# Nanobody substitutions against a cytochrome b5 reductase domain

The starting design is a 122-residue nanobody that rests its framework, CDR2 and CDR3 against the FAD-binding FR-type domain of NADH-cytochrome b5 reductase 2 from Pyricularia oryzae.

Target sequence: KGFVSLQLDDVEVVNHNTKRLRFKLPEDDMVSGLHVASALLTKFKPEGAEKPVLRPYTPISDEDQKGYLDLIVKKYEGGPMSTHIHELVPGQKLDFKGPLPKYEWS

Starting nanobody: QWQLVESGGGLVQAGGSLRLSCTASGFTYPIVAMGWYRQTAGNEREWVAAITSGGRTDYADSVKGRFTISRDNAKNTVYLQMNSLKPEDTAVYYCAAIVERPIAQKGPSVYWGQGTPVTVSS

In silico complex, binder last:
Amino acid sequence: KGFVSLQLDDVEVVNHNTKRLRFKLPEDDMVSGLHVASALLTKFKPEGAEKPVLRPYTPISDEDQKGYLDLIVKKYEGGPMSTHIHELVPGQKLDFKGPLPKYEWS
Amino acid sequence: QWQLVESGGGLVQAGGSLRLSCTASGFTYPIVAMGWYRQTAGNEREWVAAITSGGRTDYADSVKGRFTISRDNAKNTVYLQMNSLKPEDTAVYYCAAIVERPIAQKGPSVYWGQGTPVTVSS
Repeated sequence: KGFVSLQLDDVEVVNHNTKRLRFKLPEDDMVSGLHVASALLTKFKPEGAEKPVLRPYTPISDEDQKGYLDLIVKKYEGGPMSTHIHELVPGQKLDFKGPLPKYEWS
Repeated sequence: QWQLVESGGGLVQAGGSLRLSCTASGFTYPIVAMGWYRQTAGNEREWVAAITSGGRTDYADSVKGRFTISRDNAKNTVYLQMNSLKPEDTAVYYCAAIVERPIAQKGPSVYWGQGTPVTVSS
């Protein structure tokens, strides 16, 4: 299945190299529903690059959380996706792909 | 006490230009990014452009090629040069600052200005 662009809603700084990022899910009543540690694939293509950067992340969420998908991301030196994610501001989007417990991603 | 002060809004004809500015002061934590957002009545605030402390810029697709964000680090001021303005660009424009604040400290990581109205007449 294809990638879904999710909009960053909020950012919380956890420490000097770690952020919690909250992304809006496509539907307000959608639950992340990740009862099993399931990975989601993230994608971005740097300007001028031939190929996109793809990296898996396991979301954090309470089972009953609706409308949002939360990540905790540590920034790694030389890590293109972790660096990209740390540079996002609210309103920007990131592409996600992966199984959802209840709904298929578009 | 922190402040974000926007200026430069106003009325302009379609095809015209405006330059917005926003000066940040009084922040106790480093500002790691600043950006511009806009909002029309009855709609959610939408992101327009951002610049990081390292100088990386990004733009919403609707403004690429027409708007340019820049920053004067010495003054903690960001500018939004808006060219080739369209009636669809009419909105209240808000400056935002993203700060690096330790988790032990209460408060938001994103701070908002009061907004400056921009009207683009046809």

Numbering runs sequentially along each chain, without an antibody scheme. Residues belong to the nanobody unless marked as the target's.

In the framework, Y37 lies against target P90 and hydrogen-bonds to its backbone, W47 covers target V89, G91 and Q92, and E44 forms a salt bridge with target K24. In CDR2, A50 meets target V89, R56 pairs with target E87, and D58 hydrogen-bonds to target Q92. CDR3 sets I98 against target V89 and I103 against target V14.

All structures and binding outcomes here are predicted by computation, and none has been measured. Each trial makes one substitution in the baseline, the best design so far.

## 1. What does R101H do in CDR3?

R101H is expected to help, and it joins the baseline. Arginine only grazes target V13, whereas histidine packs against it, perhaps because a compact ring settles more readily on valine. The nanobody also shifts: V32 and T52 reach target E87, the V99 backbone hydrogen-bonds to target K19, and I103 leaves target V14.

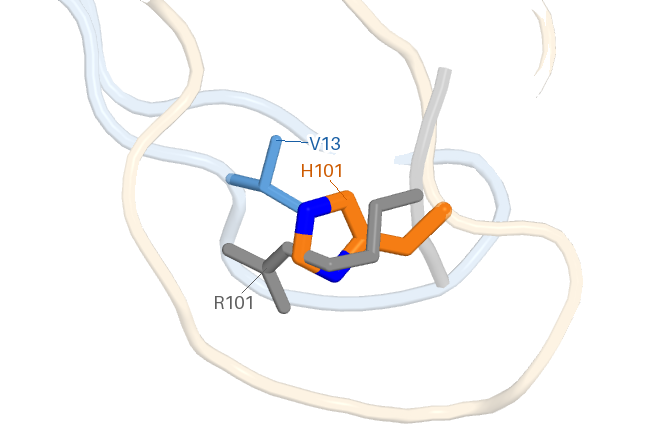
R101H near target V13, with the old binder laid onto the new pose, the old side chain gray, the new one orange and target residues blue. Each close-up shows one of several predicted models, with close polar atoms joined by dashes; the text follows the consensus of the predictions, so the two can differ.

## 2. How does R56L fare in CDR2?

The modelled interface deteriorates sharply. In the current baseline, R56 hydrogen-bonds to target H84. Leucine's hydrocarbon side chain cannot make that bond, and the variant has no reliable placement on the target.

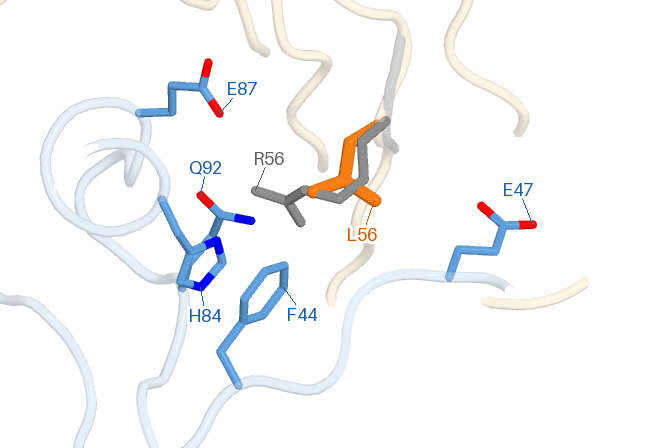
R56L laid onto the earlier pose, with target F44, E47, H84, E87 and Q92.

## 3. What follows from A33H in CDR1?

A33H is predicted to be very harmful. Alanine sits just within reach of target E87 and V89, and with histidine the binding arrangement becomes uncertain. The ring may need more room than this spot offers.

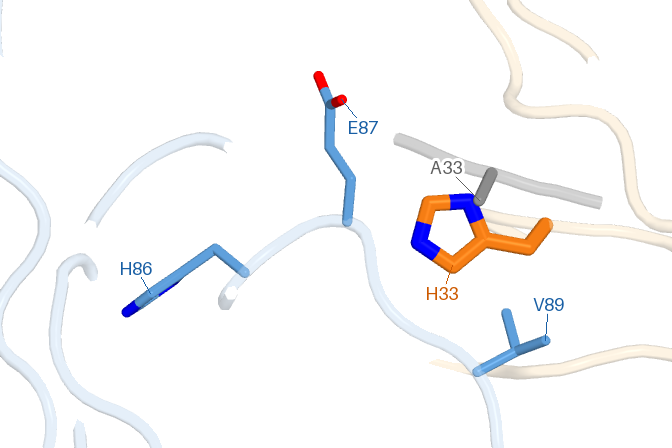
A33H beside target H86, E87 and V89.

## 4. What about A33W at the same position?

This substitution is expected to hurt badly. Alanine's light contact with target E87 and V89 gives way to a complex that cannot be modelled with confidence. Tryptophan is larger than histidine, so crowding could explain both results.

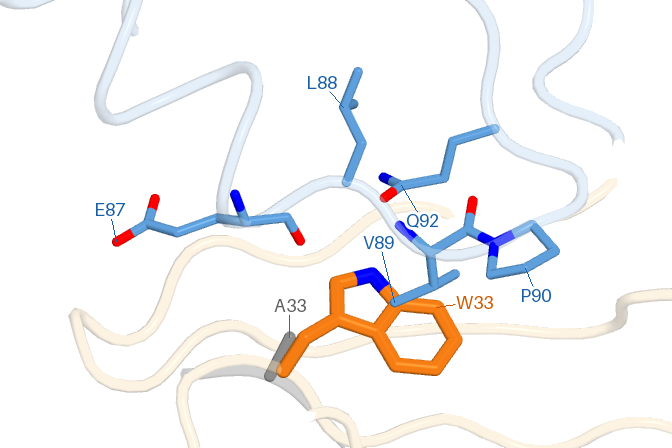
A33W laid onto the earlier pose, with target E87, L88, V89, P90 and Q92.

## 5. How does S109F in CDR3 affect the design?

The predicted harm is large. Serine rests against target V11 and hydrogen-bonds to target K19, while the phenylalanine variant finds no dependable fit. Losing the hydroxyl, adding a bulky ring, or both could be responsible.

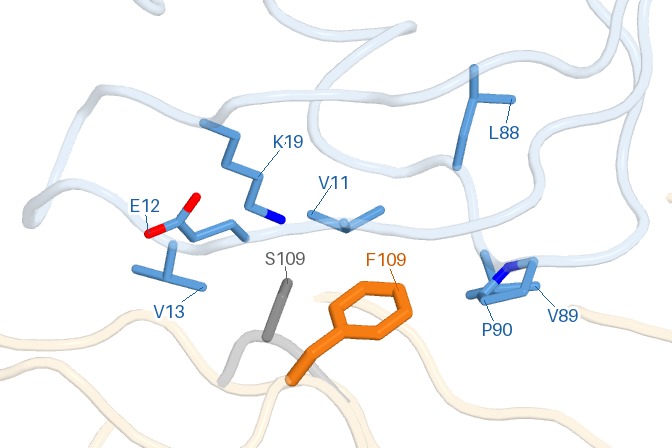
S109F among target V11, E12, V13, K19 and L88 to P90.

## 6. What happens with G107W in CDR3?

The modelled interface deteriorates greatly. G107 makes a backbone-to-backbone hydrogen bond with target V13, a strand residue, but with tryptophan no convincing complex emerges. Glycine's small size and flexibility may let the loop approach that strand.

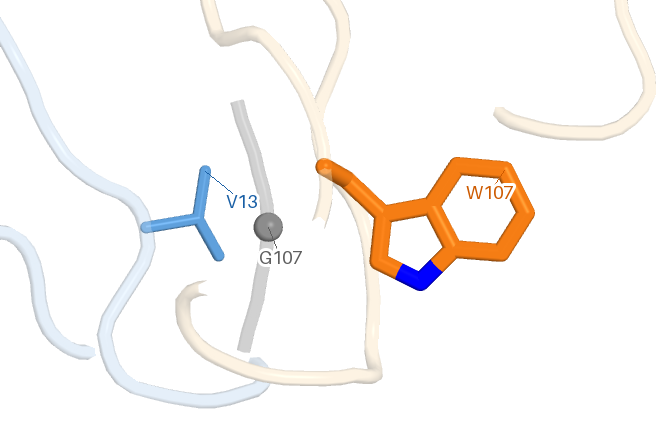
G107W next to target V13.

## 7. What does R56S do in CDR2?

R56S is expected to hurt severely. The baseline's hydrogen bond from R56 to target H84 gives way to an unresolved binding position. Since polar serine fares as poorly as nonpolar leucine, arginine's reach or its positive charge near target E87 probably matters.

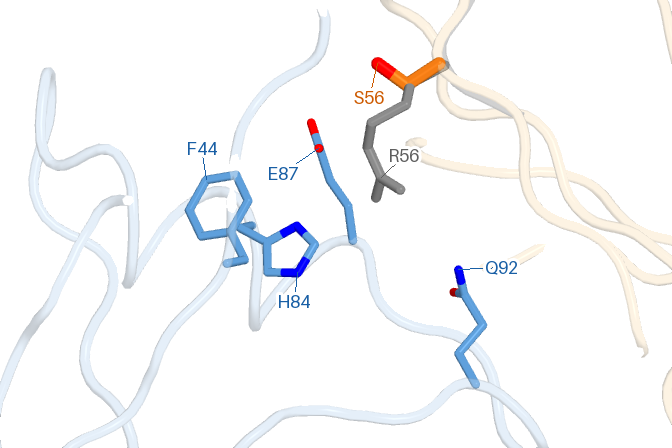
R56S with target F44, H84, E87 and Q92.

## 8. How does I98V fare in CDR3?

The modelled interface improves, and V98 is carried forward. Both residues pack against target V89, so the contacts do not explain the gain. Valine keeps the branched, hydrophobic character with one carbon fewer.

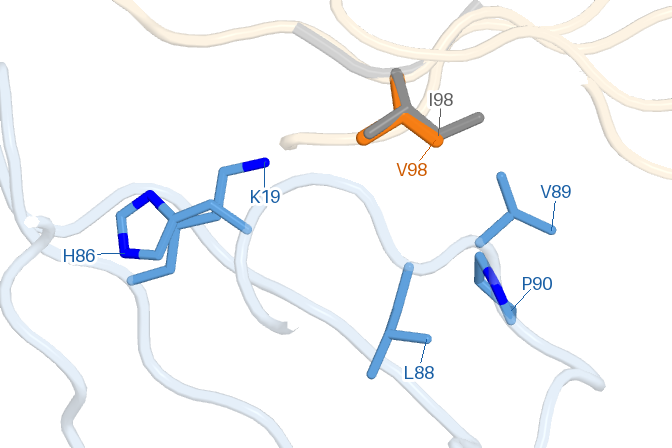
I98V among target K19, H86, L88, V89 and P90.

## 9. What follows from H101R in CDR3?

Restoring arginine is predicted to be very harmful. It lies against target V13 as histidine does, but neighbouring E100 loses its contact with target K75. The preference agrees with trial 1, and may reflect how the long, charged side chain affects the surrounding loop.

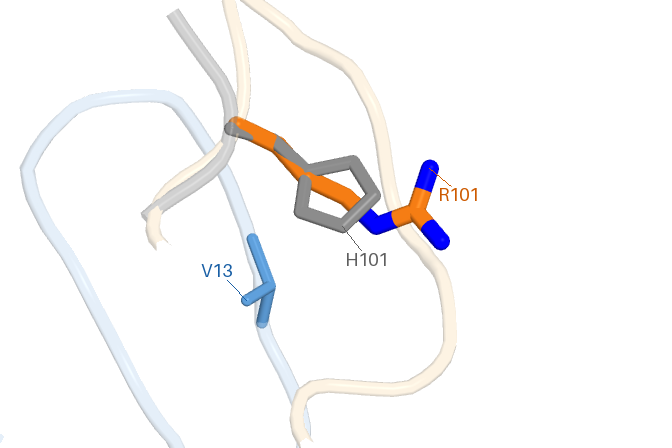
H101R beside target V13.

## 10. What is the effect of G107P in CDR3?

G107P is expected to hurt. Proline, which lacks a backbone NH, loses glycine's hydrogen bond to target V13 and makes no lasting contact. K106 gains packing and a salt bridge with target E12, while S109 moves its hydrogen bond from target K19 to the backbone of target V13. These changes apparently fall short of replacing glycine's contribution.

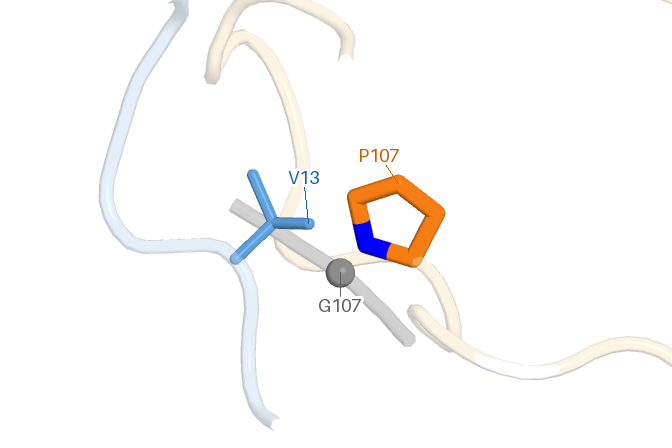
G107P next to target V13.

## 11. How does A33P in CDR1 affect the design?

A33P is predicted to be helpful and enters the baseline. Where alanine only brushes target E87 and V89, proline packs against target E87. The nanobody repositions, so S53 hydrogen-bonds to that glutamate through both backbone and side chain, and A50 moves from target V89 to Q92. V32 lets go of target E87, and W47 of target V89. Proline's compact, rigid ring may shape the loop without the bulk of histidine or tryptophan.

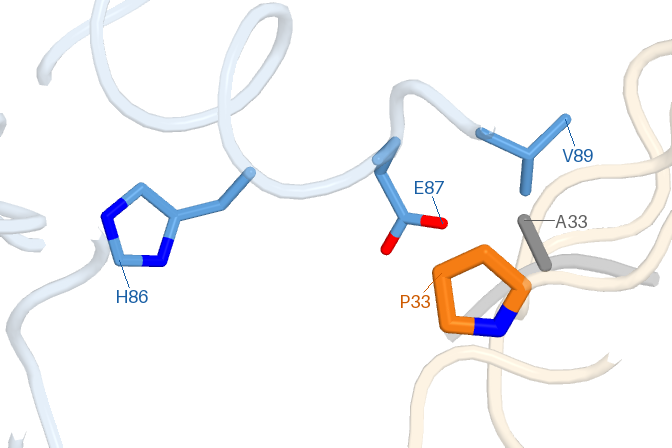
A33P with target H86, E87 and V89.

## 12. What does H101N do in CDR3?

H101N is predicted to be harmless but no better, so histidine stays. H101 now lies against target N15 and H16, whereas asparagine holds no consistent contact. A104 also leaves target V13, but E100 reaches it, and S109 gains a backbone-to-backbone hydrogen bond with target V11. The gains may offset the losses.

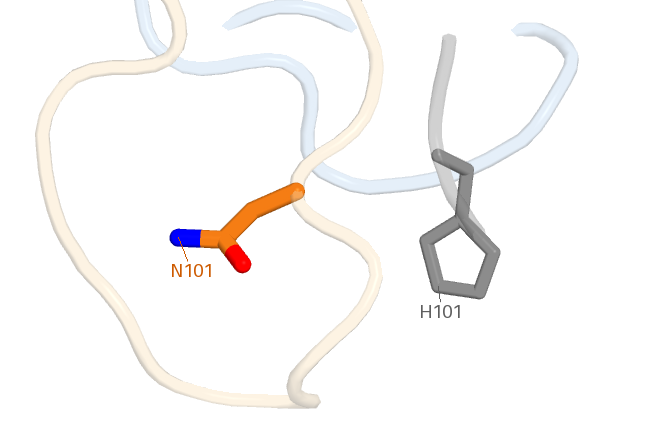
H101N with the old binder laid onto the new pose and no target residue close enough to draw.

## 13. What happens with P33N in CDR1?

The modelled interface deteriorates severely. Proline rests on target E87, while the asparagine variant cannot be placed reliably. Taken with the other residues tried here, this suggests a preference for a small, nonpolar side chain.

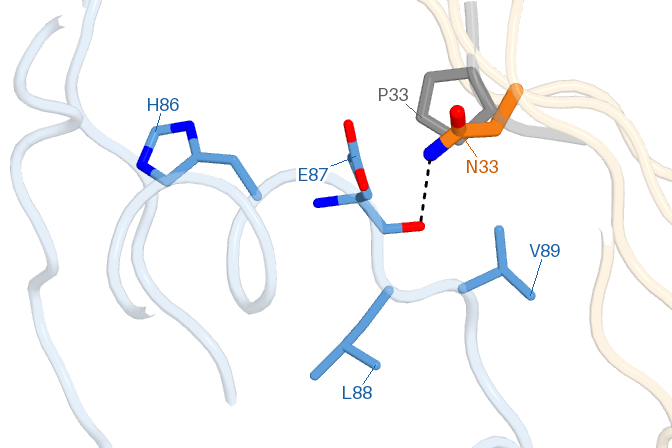
P33N near target H86, E87, L88 and V89.

## 14. How does S53I fare in CDR2?

S53I is expected to hurt greatly. Serine's hydrogen bonds to target E87 disappear, and isoleucine, a poor partner for a carboxylate, only skims it. R56 gains a salt bridge with that glutamate, but H101 leaves target N15 and H16, and A104 leaves target V13. The cost may therefore involve both CDR2 and CDR3.

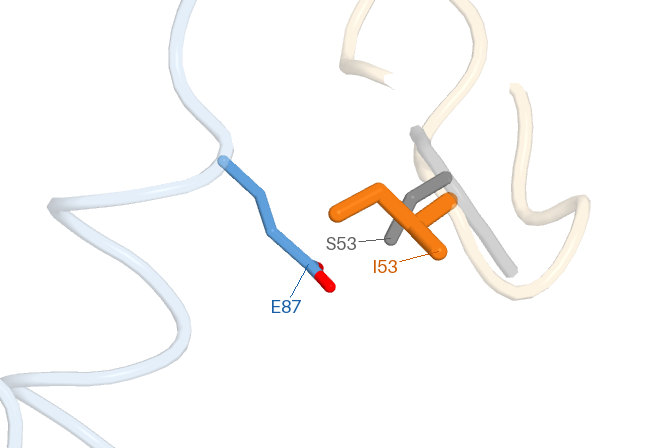
S53I beside target E87.

## 15. What is the effect of V110I in CDR3?

The modelled interface is about as good as before, and the baseline keeps valine. V110 lightly touches target D10, V11 and P90, while the longer isoleucine packs against target P90. Closer contact here brings no clear predicted benefit.

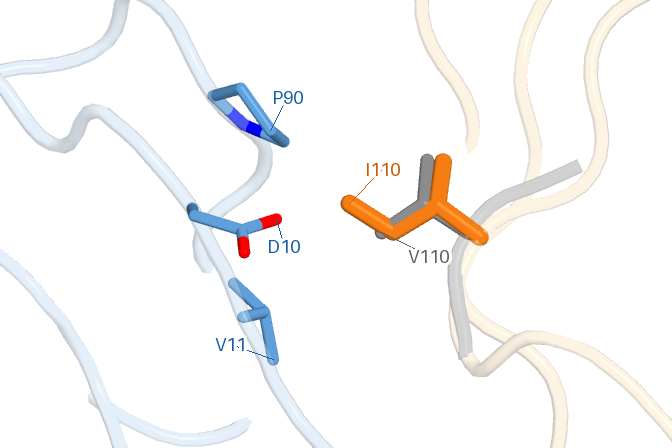
V110I with target D10, V11 and P90.

## 16. What follows from A50H in CDR2?

A50H is predicted to be highly harmful. Alanine's methyl group sits against target Q92, and histidine leaves the nanobody without a trustworthy docking position. The surfaces probably lie too close here to admit a ring.

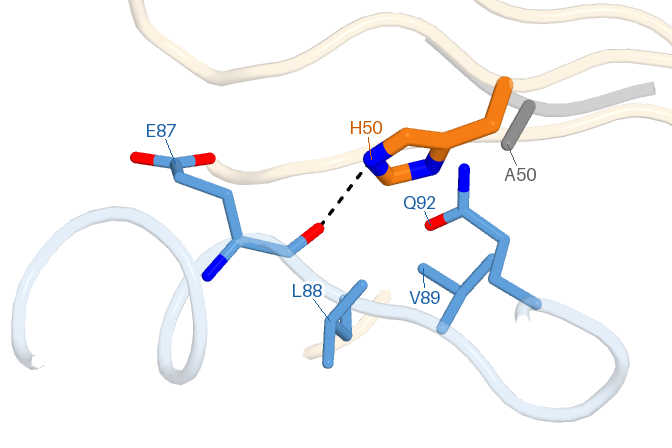
A50H among target E87, L88, V89 and Q92.

## 17. What does S109R do in CDR3?

The modelled interface deteriorates markedly. In this baseline, serine contacts target E12 and V13 and hydrogen-bonds to the latter's backbone. Arginine keeps the packing but loses the bond, and forms no salt bridge with target E12. E100 replaces A104 against target V13, and H101 leaves target N15 and H16. As with phenylalanine, a large side chain seems a poor substitute for a short hydrogen bonder.

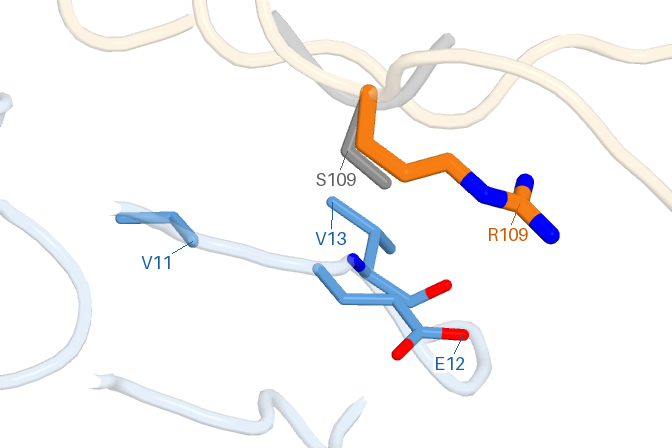
S109R beside target V11, E12 and V13.

## 18. How does T52R in CDR2 affect the design?

T52R is expected to hurt. Both residues lie against target E87, but arginine gains no salt bridge despite the opposite charges. A50 also loses contact with target Q92, suggesting that the longer side chain disturbs the nearby fit.

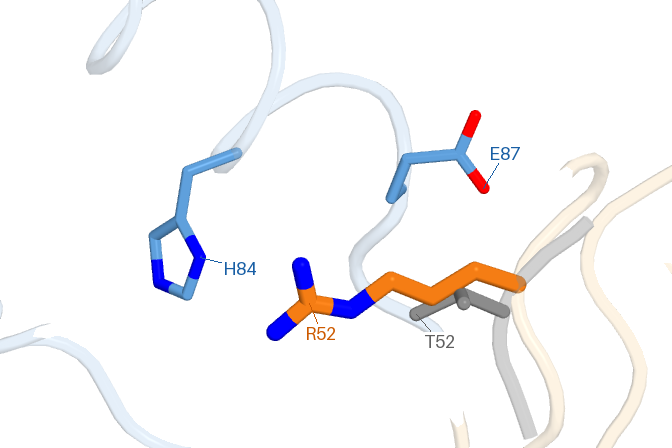
T52R with target H84 and E87.

## What this target wants from a binder

The best design overall comes from trial 11. It carries A33P, I98V and R101H, has a confidently modelled interface, and is predicted to be far better than the start.

Final nanobody: QWQLVESGGGLVQAGGSLRLSCTASGFTYPIVPMGWYRQTAGNEREWVAAITSGGRTDYADSVKGRFTISRDNAKNTVYLQMNSLKPEDTAVYYCAAVVEHPIAQKGPSVYWGQGTPVTVSS

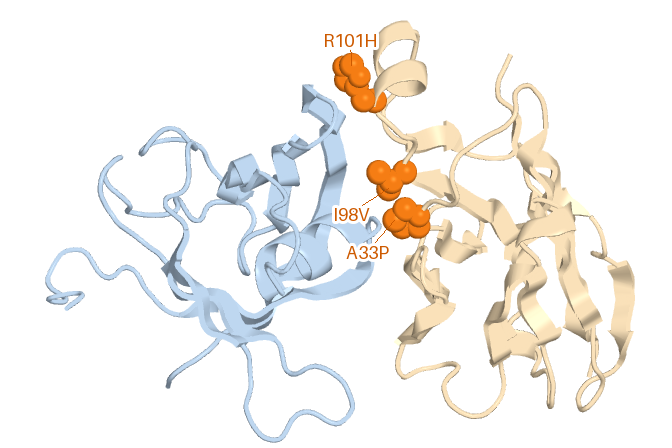
The whole final complex, with the target pale blue, the binder pale orange and the side chains changed by A33P, I98V and R101H as orange spheres.

The predictions favor compact residues around the target's helical E87: P33 and T52 for packing, and S53 for hydrogen bonds. Nearby, they prefer arginine at 56 to leucine or serine. Along target V89 to Q92, they favor a modest hydrophobic residue at 98 and a small one at 50. Aromatic Y37 and W47 and hydrogen-bonding D58 also carry this patch, although no trial varies them.

Along target E12 to H16, the favored CDR3 has A104 for packing, a flexible glycine at 107 and a small, hydrogen-bonding serine at 109. Histidine suits 101, with asparagine about equal, and 110 accepts valine or isoleucine.

The predictions argue against bulky residues at 33, 50, 107 and 109, asparagine at 33, proline at 107 and isoleucine at 53. They also disfavor arginine at 52, 101 and 109: a nearby target glutamate is not enough reason to add a positive charge.